The surface this nanobody covers is built from short helices and the loops beside them, and it mixes nonpolar side chains with polar ones and exposed backbone. It belongs to an antibiotic biosynthesis monooxygenase from Solirubrobacterales, and the sequence shown may be one domain of that protein. Every structure and outcome here comes from a predictive model, and none has been tested experimentally.

Target: MSVRTAVTMTLDKDDLDEVVGIFTTFIKDVQEKDYGVLTYHYFVDDGDRPVIHVFEEYESSKAHLDHFANIDMQAVARLMELVTLSEPHYYGEPSVDEQELLKGFGNVHYHRPLISIEEPATR

Starting nanobody: EVQLVESGGGLVQTGGSLRLSCTASGSITIFSLMGWYRQVPGTQYELVAGIFSAGFTGYEDSVKGRFTISRDNAKNTLYLQMNSLKPEDTGMYYCAGIIFTGGRSSWGQGTQVTVSS

Predicted complex (target, then binder):
Amino acid sequence: MSVRTAVTMTLDKDDLDEVVGIFTTFIKDVQEKDYGVLTYHYFVDDGDRPVIHVFEEYESSKAHLDHFANIDMQAVARLMELVTLSEPHYYGEPSVDEQELLKGFGNVHYHRPLISIEEPATR
Amino acid sequence: EVQLVESGGGLVQTGGSLRLSCTASGSITIFSLMGWYRQVPGTQYELVAGIFSAGFTGYEDSVKGRFTISRDNAKNTLYLQMNSLKPEDTGMYYCAGIIFTGGRSSWGQGTQVTVSS
């Protein structure tokens, strides 16, 4: 069963170029070796104070954990010096290992599946 | 605030081993990421080895296969086993813990590692 996460990041606009450079590294790594990542999207609000919205989707809880096993920890550590994270949102059925991973993110908001389409419409 | 204290540094010959310890004043399970940073004189800190709260580890390329990070949550202690040491491993080694939400970090005072030729 696929799982999704959402978080926002607030940062000084002068740091935006460096932060995008870090995201570019994450995207390259995901495309090269994180085969269970379905969606990995960054969006930025218009305006003088950047707010970045991050949406991630994984084919399974294992794929979510594999992403963290593969991620560049130096890049993560640097990113956390530059941004302030919101409380994350998790959509799916969390495994015990996922709950342990997210423990350090503070208060994580977990949302169980309710109803969804099974497949996109065909033409 | 959780305080971190490093120990185990010293002088060692090339090819030798050291084991660094980092003891916390409180639970280390609060940290999203704990790690060992080193500072080459006149430069910035770099993360040498890290461990996520779920136990995933990561290493700088130059230390892979030689260094091993581990932790004992019951003893609130983080370890770095350093084997096959080289002169370029010389530096001040810091234990740090990062809580991603809110951007908070805790740092130790550092322990000196000196690897002689």
């Amino acid at each position: 069963m696929s799982v999704r996460t959402a978080v926002t990041m607030t940062l000084d606009k002068d740091d935006l170029d460096e932060v995008v450079g870090i995201f570019t590294t994450f995207i390259k790594d995901v495309q090269e070796k994180d085969y269970g990542v379905l969606t990995y999207h960054y969006f930025v609000d218009d305006g003088d104070r950047p707010v970045i919205h991050v949406f991630e989707e994984y084919e399974s809880s294992k794929a979510h954990l594999d992403h963290f096993a593969n991620i560049d920890m130096q890049a993560v550590a640097r990113l956390m010096e530059l941004v302030t994270l919101s409380e994350p949102h998790y959509y799916g059925e969390p495994s015990v290992d996922e709950q342990e991973l997210l423990k350090g993110f503070g208060n994580v908001h977990y949302h169980r599946p309710l109803i969804s389409i099974e497949e996109p419409a065909t033409r | 605030e959780v305080q971190l204290v490093e120990s185990g540094g010293g002088l060692v010959q090339t090819g030798g081993s050291l084991r660094l310890s980092c003891t916390a004043s409180g639970s280390i399970t609060i940290f999203s990421l704990m790690g060992w940073y080193r500072q080459v004189p006149g430069t910035q800190y770099e993360l040498v080895a890290g461990i996520f709260s779920a136990g995933f580890t990561g290493y700088e390329d130059s230390v892979k296969g030689r260094f091993t990070i581990s932790r004992d949550n019951a003893k609130n202690t983080l370890y770095l086993q350093m084997n096959s040491l080289k002169p370029e491993d010389t530096g001040m080694y810091y234990c740090a813990g990062i809580i991603f939400t809110g951007g908070r970090s805790s740092w130790g005072q550092g322990t000196q590692v000196t690897v002689s030729s």

Residues are numbered sequentially along each chain, without an antibody numbering scheme. At the start, the binder's CDR1 reaches target Ala77 and Gly104. CDR2 covers part of the stretch from Leu65 to Met73, along with Leu101, while CDR3 meets Val76, Met80, Leu85 and Phe105. Framework Leu47 rests on target Met73 and Gln74. Each mutant is made from the best design so far, the incumbent, and is compared with it. Replacements always refer to the binder.

The first mutant, A54G in CDR2, is predicted to bind more tightly. Ala54 rests against target Leu101, whereas glycine hardly reaches it. The lost contact does not explain the gain, but glycine allows backbone angles that alanine resists, so the loop may settle more comfortably. This mutant becomes the incumbent.

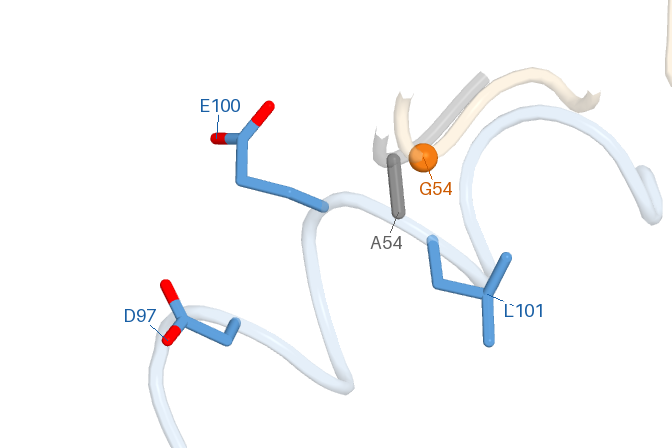
A54G beside target Asp97, Glu100 and Leu101, with the old side chain in gray, the new one in orange and target residues in blue. In every panel, a dashed line is a polar contact in that particular model; the text follows the consensus of the predictions, so the two can differ.

With I51L in CDR2 and T101L in CDR3, predicted binding is weaker. Either residue at 51 only grazes target Met73. Thr101 lies loosely along the target's loops, while leucine presses against Ser86 and Glu87, and binder Ser53 gains a hydrogen bond to the Gly104 backbone. These added contacts do not account for the decline, and neither replacement is kept.

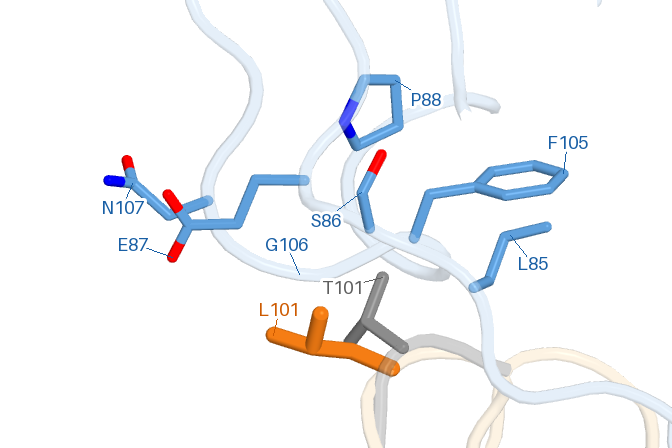
T101L with target Leu85 to Pro88 and Phe105 to Asn107.

Combining F52L with T101V is favored by the calculation. In CDR2, Phe52 spreads over target Phe68, Ile71, Met73 and Val76, and leucine keeps just Met73. Val101 keeps threonine's branched shape, trades its hydroxyl for a methyl and closes on target Ser86 and Glu87. Either change could be responsible, and both enter the incumbent.

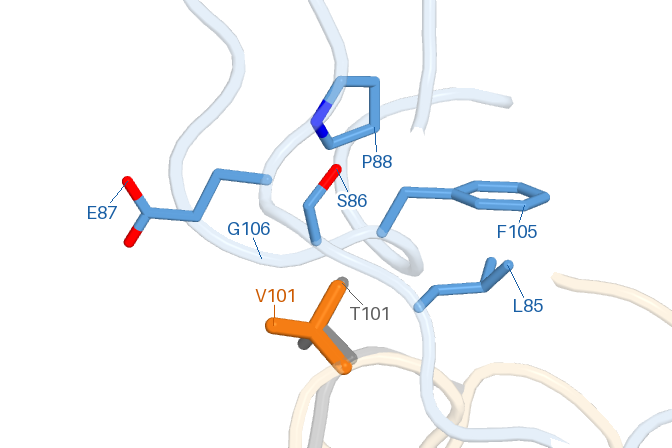
T101V with target Leu85 to Pro88, Phe105 and Gly106.

The L52W mutant is expected to be a weaker binder. Tryptophan reaches beyond target Met73 to Phe68, Ile71, Leu101 and Phe105, and hydrogen bonds to the Phe68 backbone. Its neighbors pay for this: binder Leu33 loses Ala77, and binder Phe56 loses Phe68 and Leu101. The large ring seems to displace useful packing, so Leu52 stays.

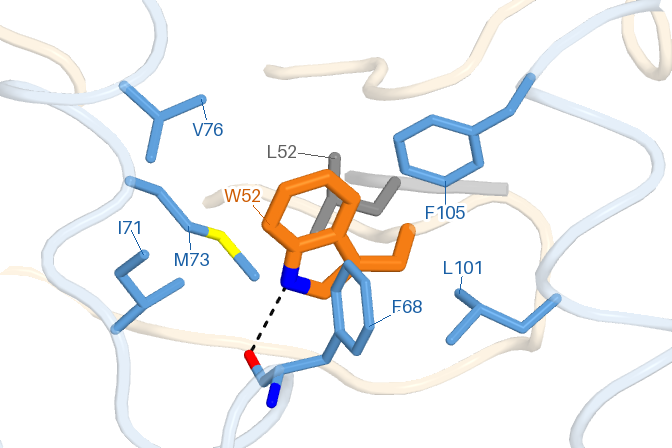
L52W among target Phe68, Ile71, Met73, Val76, Leu101 and Phe105.

V101L is predicted to weaken binding. Leucine retains valine's contact with target Glu87 but gives up Ser86. Farther away, binder Leu33 leaves Met73 and Leu47 loses its backbone hydrogen bond to Gln74. The longer side chain may shift how the whole nanobody sits, which would also fit the earlier mutant carrying leucine here.

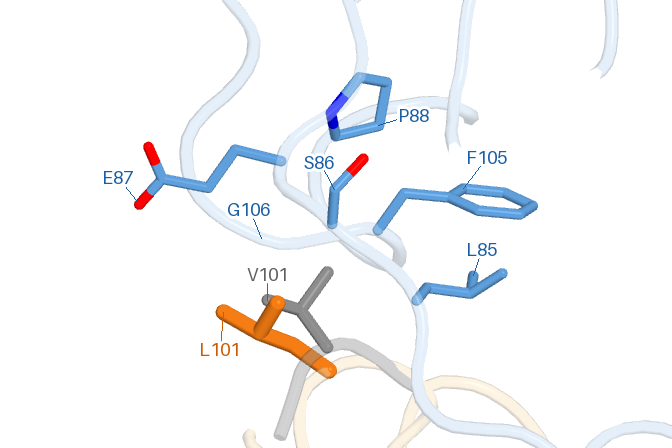
V101L near target Leu85 to Pro88, Phe105 and Gly106.

For G50I in CDR2, predicted binding is far weaker. Gly50 only brushes target Met73, and with isoleucine the model cannot place the nanobody reliably, so there are no new contacts to interpret. A plausible inference is that glycine leaves space that Met73 or the binder's own side chains need.

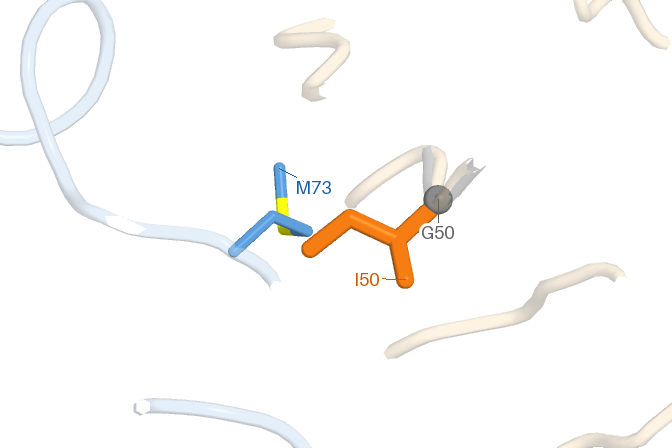
G50I beside target Met73, with the mutant superimposed on the incumbent's pose.

The CDR2 pair S53W and F56E is strongly disfavored by the calculation. Ser53 hydrogen bonds to the backbone of target Leu101, whereas tryptophan lies across Glu100, Leu101, Lys103 and Gly104 without that bond. Phe56 covers the nonpolar Leu65, Phe68, Ala69 and Leu101, a patch that charged glutamate scarcely engages. Both losses could matter, and this mutant cannot separate them.

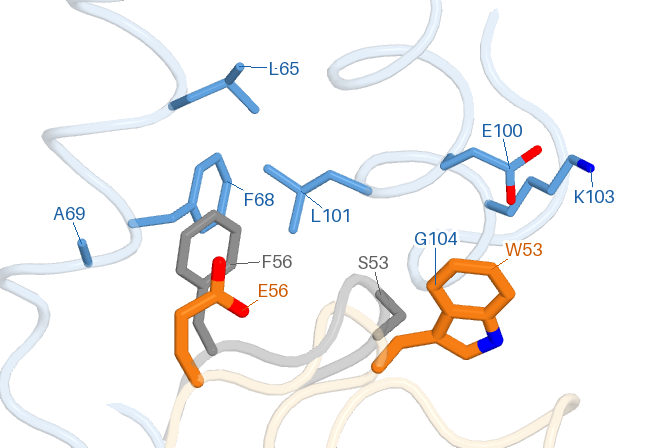
S53W and F56E with target Leu65, Phe68, Ala69, Glu100, Leu101, Lys103 and Gly104.

The mutant carrying F100I and G102A in CDR3 is expected to be a stronger binder. Ile100 keeps phenylalanine's contacts with target Met80, Leu85 and Phe105, exchanges Val76 for Val83, and forms a backbone-to-backbone hydrogen bond with Leu85. Ala102, like the glycine before it, only skims Thr84. Binder Val101 loses Ser86, but Ser32 gains Met80 and Phe105, and Leu33 gains Met80. The smaller residue at 100 may let both loops sit closer, although alanine could contribute too. The pair is carried forward in the new incumbent.

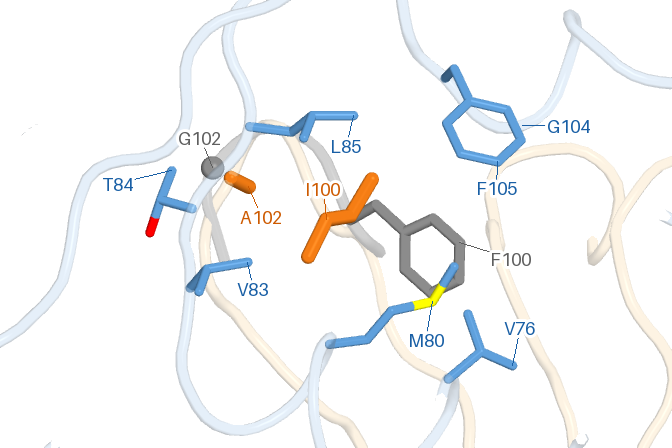
F100I and G102A with target Val76, Met80, Val83, Thr84, Leu85, Gly104 and Phe105.

S53T together with A102S is predicted to bind more weakly. In the incumbent, Ser53 hydrogen bonds to the backbone of target Glu100, Leu101 and Gly104. Threonine keeps the bond to Leu101 and merely leans on Gly104, while position 102 stays at the fringe of Thr84. Binder Ser32 loses Phe105, and Val101 loses Leu85 and Phe105. Threonine's extra methyl may crowd the site, though Ser102 is not ruled out.

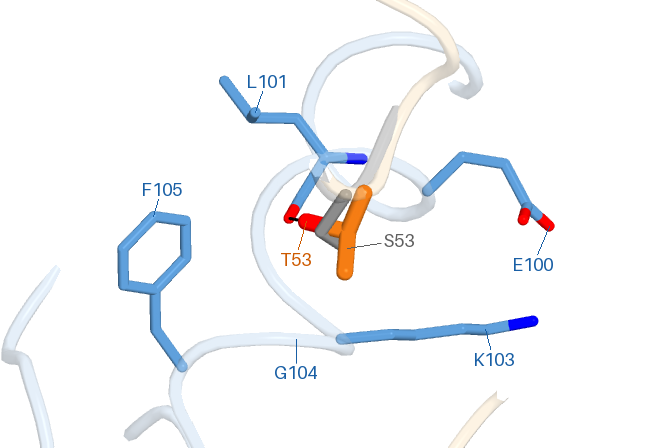
S53T beside target Glu100, Leu101 and Lys103 to Phe105.

G54A, which restores the starting residue, is disfavored by the calculation. The methyl again meets target Leu101, but binder Ser53 loses its bond to Glu100, and Ser32 and Val101 both lose Phe105. Glycine is thus preferred in two different backgrounds, perhaps because it lets the neighboring serine approach the target backbone.

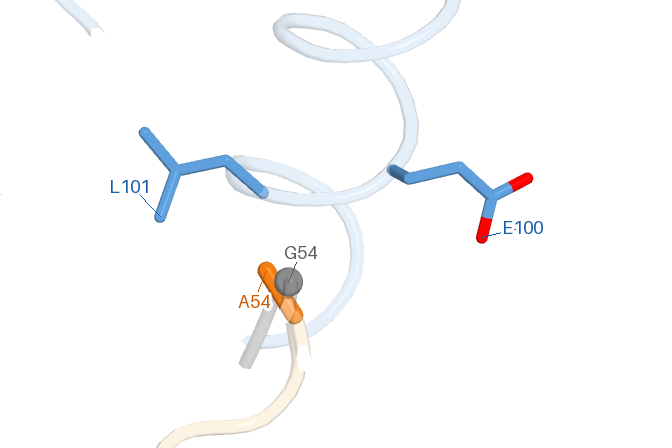
G54A next to target Glu100 and Leu101.

On its own, S53L is predicted to weaken binding greatly. Leucine touches target Lys103 and Gly104 but has no hydroxyl, and serine's hydrogen bonds disappear. Binder Leu52 gains Phe68, while Ser32 loses Phe105 and Val101 loses Leu85. This mutant isolates position 53 and suggests that nonpolar bulk is a poor substitute for a small group that can bond to the end of the target helix.

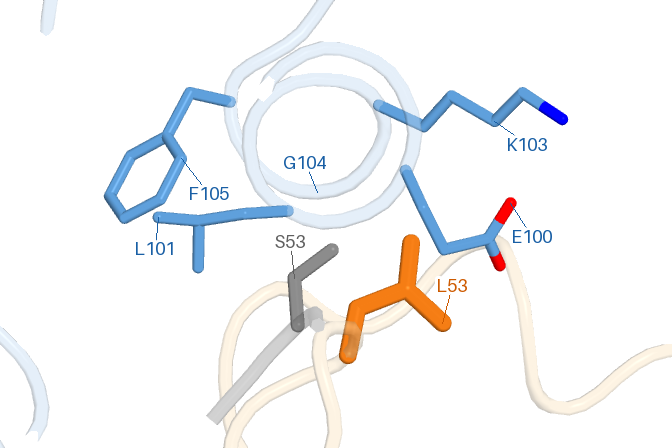
S53L with target Glu100, Leu101 and Lys103 to Phe105.

The L52V mutant is expected to be a much weaker binder. The nanobody adopts a different pose, in which valine meets target Phe68, Ala69 and Leu101 instead of Met73. Since both the shorter valine and the larger tryptophan fall behind leucine, this position appears to need a particular length and shape.

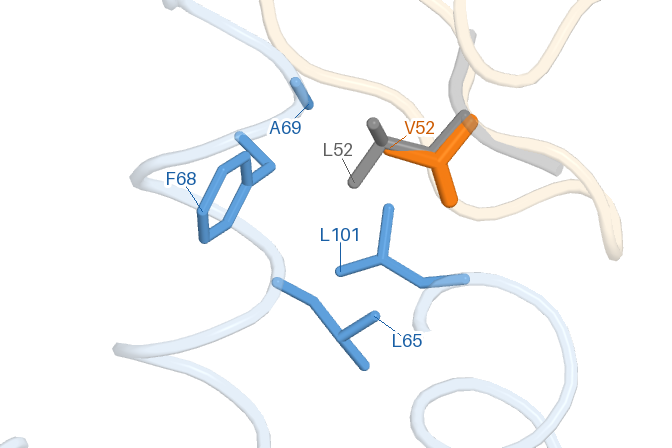
L52V with target Leu65, Phe68, Ala69 and Leu101, the incumbent superimposed on the mutant's pose.

Predicted binding is far weaker with F56N and V101S, and the binding orientation changes. Asn56 keeps only Leu65 from phenylalanine's patch and hydrogen bonds to target Asp66. Val101 lies against target Leu85, Phe105 and Gly106, whereas serine makes a backbone-to-backbone bond with Gly104. The new polar bonds apparently cannot repay the lost nonpolar packing, though the share of each replacement is unknown.

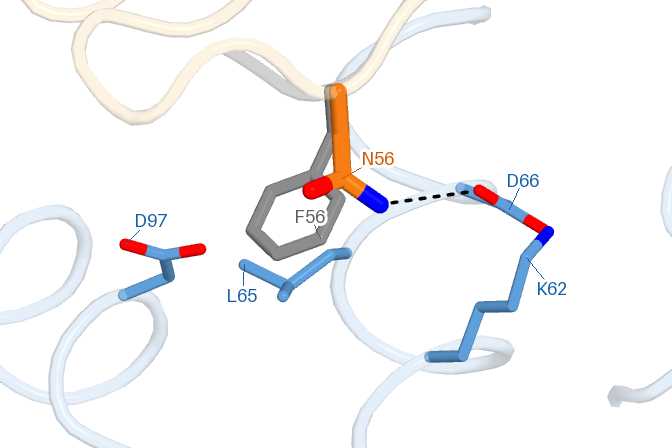
F56N near target Lys62, Leu65, Asp66 and Asp97, with the incumbent superimposed on the mutant's pose.

F31W in CDR1, paired with F56D, is heavily disfavored by the calculation. Here too the nanobody docks differently. Phe31 just grazes target Gly104, and tryptophan finds no consistent partner. Asp56 retains Leu65 but sits close to target Asp66 and Asp97, where like charges should repel. Every mutant with a polar residue at 56 fares much worse, which points to the value of the ring, although each carries a second replacement.

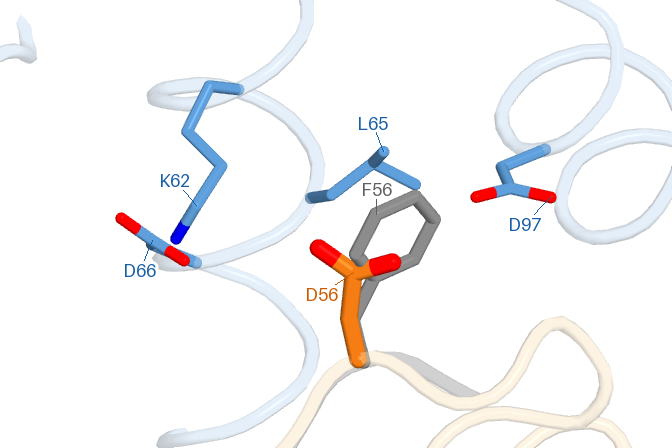
F56D near target Lys62, Leu65, Asp66 and Asp97, with the incumbent superimposed on the mutant's pose.

With S53M and I100M, the nanobody is predicted to bind far more weakly. Met100 preserves most of isoleucine's contacts, including the backbone bond to target Leu85, but loses Val83. Met53 behaves like leucine, touching Lys103 and Gly104 without serine's hydrogen bonds. Binder Ser32 also loses Phe105, and Val101 loses Leu85 and Gly106. The resemblance to S53L makes position 53 the likelier cause, leaving the effect of Met100 uncertain.

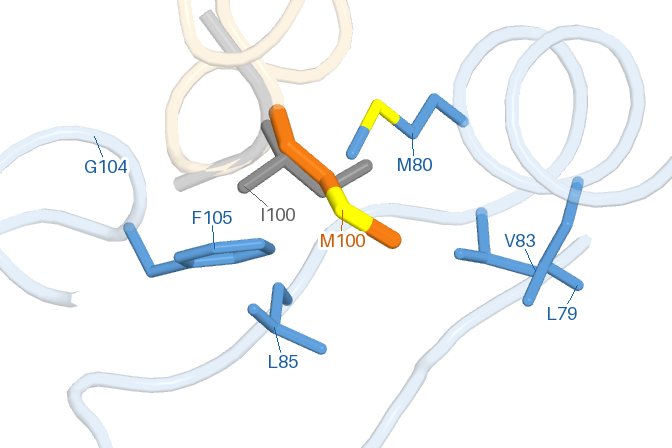
I100M among target Leu79, Met80, Val83, Leu85, Gly104 and Phe105.

T29S in CDR1 and I98M in CDR3 leave predicted binding essentially unchanged. Either residue at 29 stays at the edge of target Lys103 and Gly104. Met98 keeps isoleucine's contact with Met80 and adds Glu81, while framework Tyr37 loses its hydrogen bond to that glutamate. Gain and loss may cancel, and the incumbent stands.

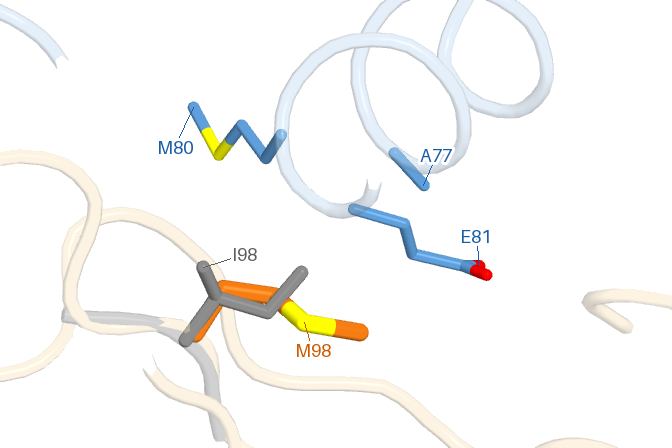
I98M beside target Ala77, Met80 and Glu81.

L33Y in CDR1 is predicted to weaken binding sharply. Leu33 sits against target Ala77 and Met80, whereas tyrosine meets Met73 in a rearranged complex. The longer, rigid ring probably cannot fit where leucine lies against the helix.

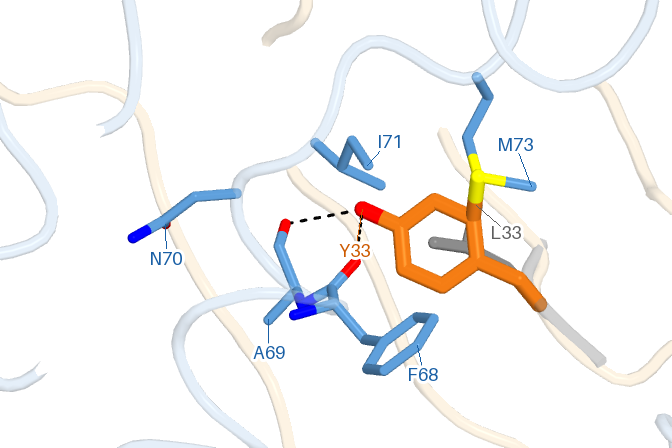
L33Y with target Phe68 to Ile71 and Met73, the incumbent superimposed on the mutant's pose.

The best design overall carries F52L, A54G, F100I, T101V and G102A. It is expected to be a much stronger binder than the starting nanobody, and its interface is modelled with confidence.

Final nanobody: EVQLVESGGGLVQTGGSLRLSCTASGSITIFSLMGWYRQVPGTQYELVAGILSGGFTGYEDSVKGRFTISRDNAKNTLYLQMNSLKPEDTGMYYCAGIIIVAGRSSWGQGTQVTVSS

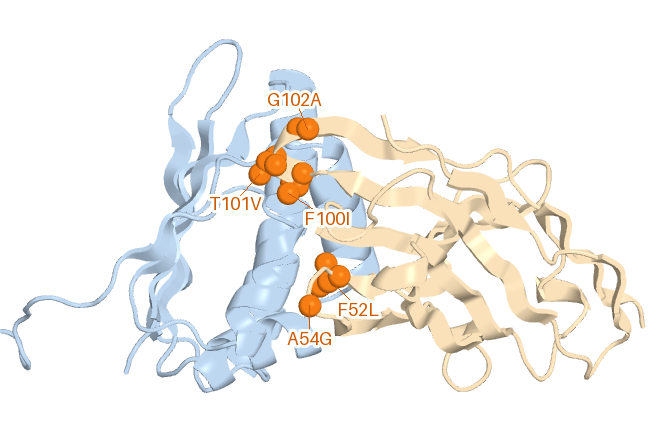
The final complex, with the target in pale blue, the binder in pale orange and the side chains that differ from the start as orange spheres.

Against this target, the predictions favor well-fitted nonpolar side chains supported by hydrogen bonds to the target backbone. Binder Leu33, Ile98 and Ile100 gather around target Met80, with Ile100 also bonding to the Leu85 backbone and Val101 resting on Leu85, Phe105 and Gly106. Leu47 and Leu52 cover target Met73, and Phe56 offers a broad nonpolar face to Leu65, Phe68, Ala69 and Leu101. The polar anchors include Ser53 and Ser32 at the helix ending in target Gly104, and Tyr37 at Glu81. Position 53 appears to need a small side chain with a hydroxyl, and glycine is preferred at 50 and 54.

The calculations argue against extra bulk at 33, 50, 53 and 101, and against tryptophan or valine at 52. On the less direct evidence of paired replacements, they also discourage polar or acidic residues at 56. A side chain that touches more of this target is often disfavored when its neighbors lose their own contacts as a result.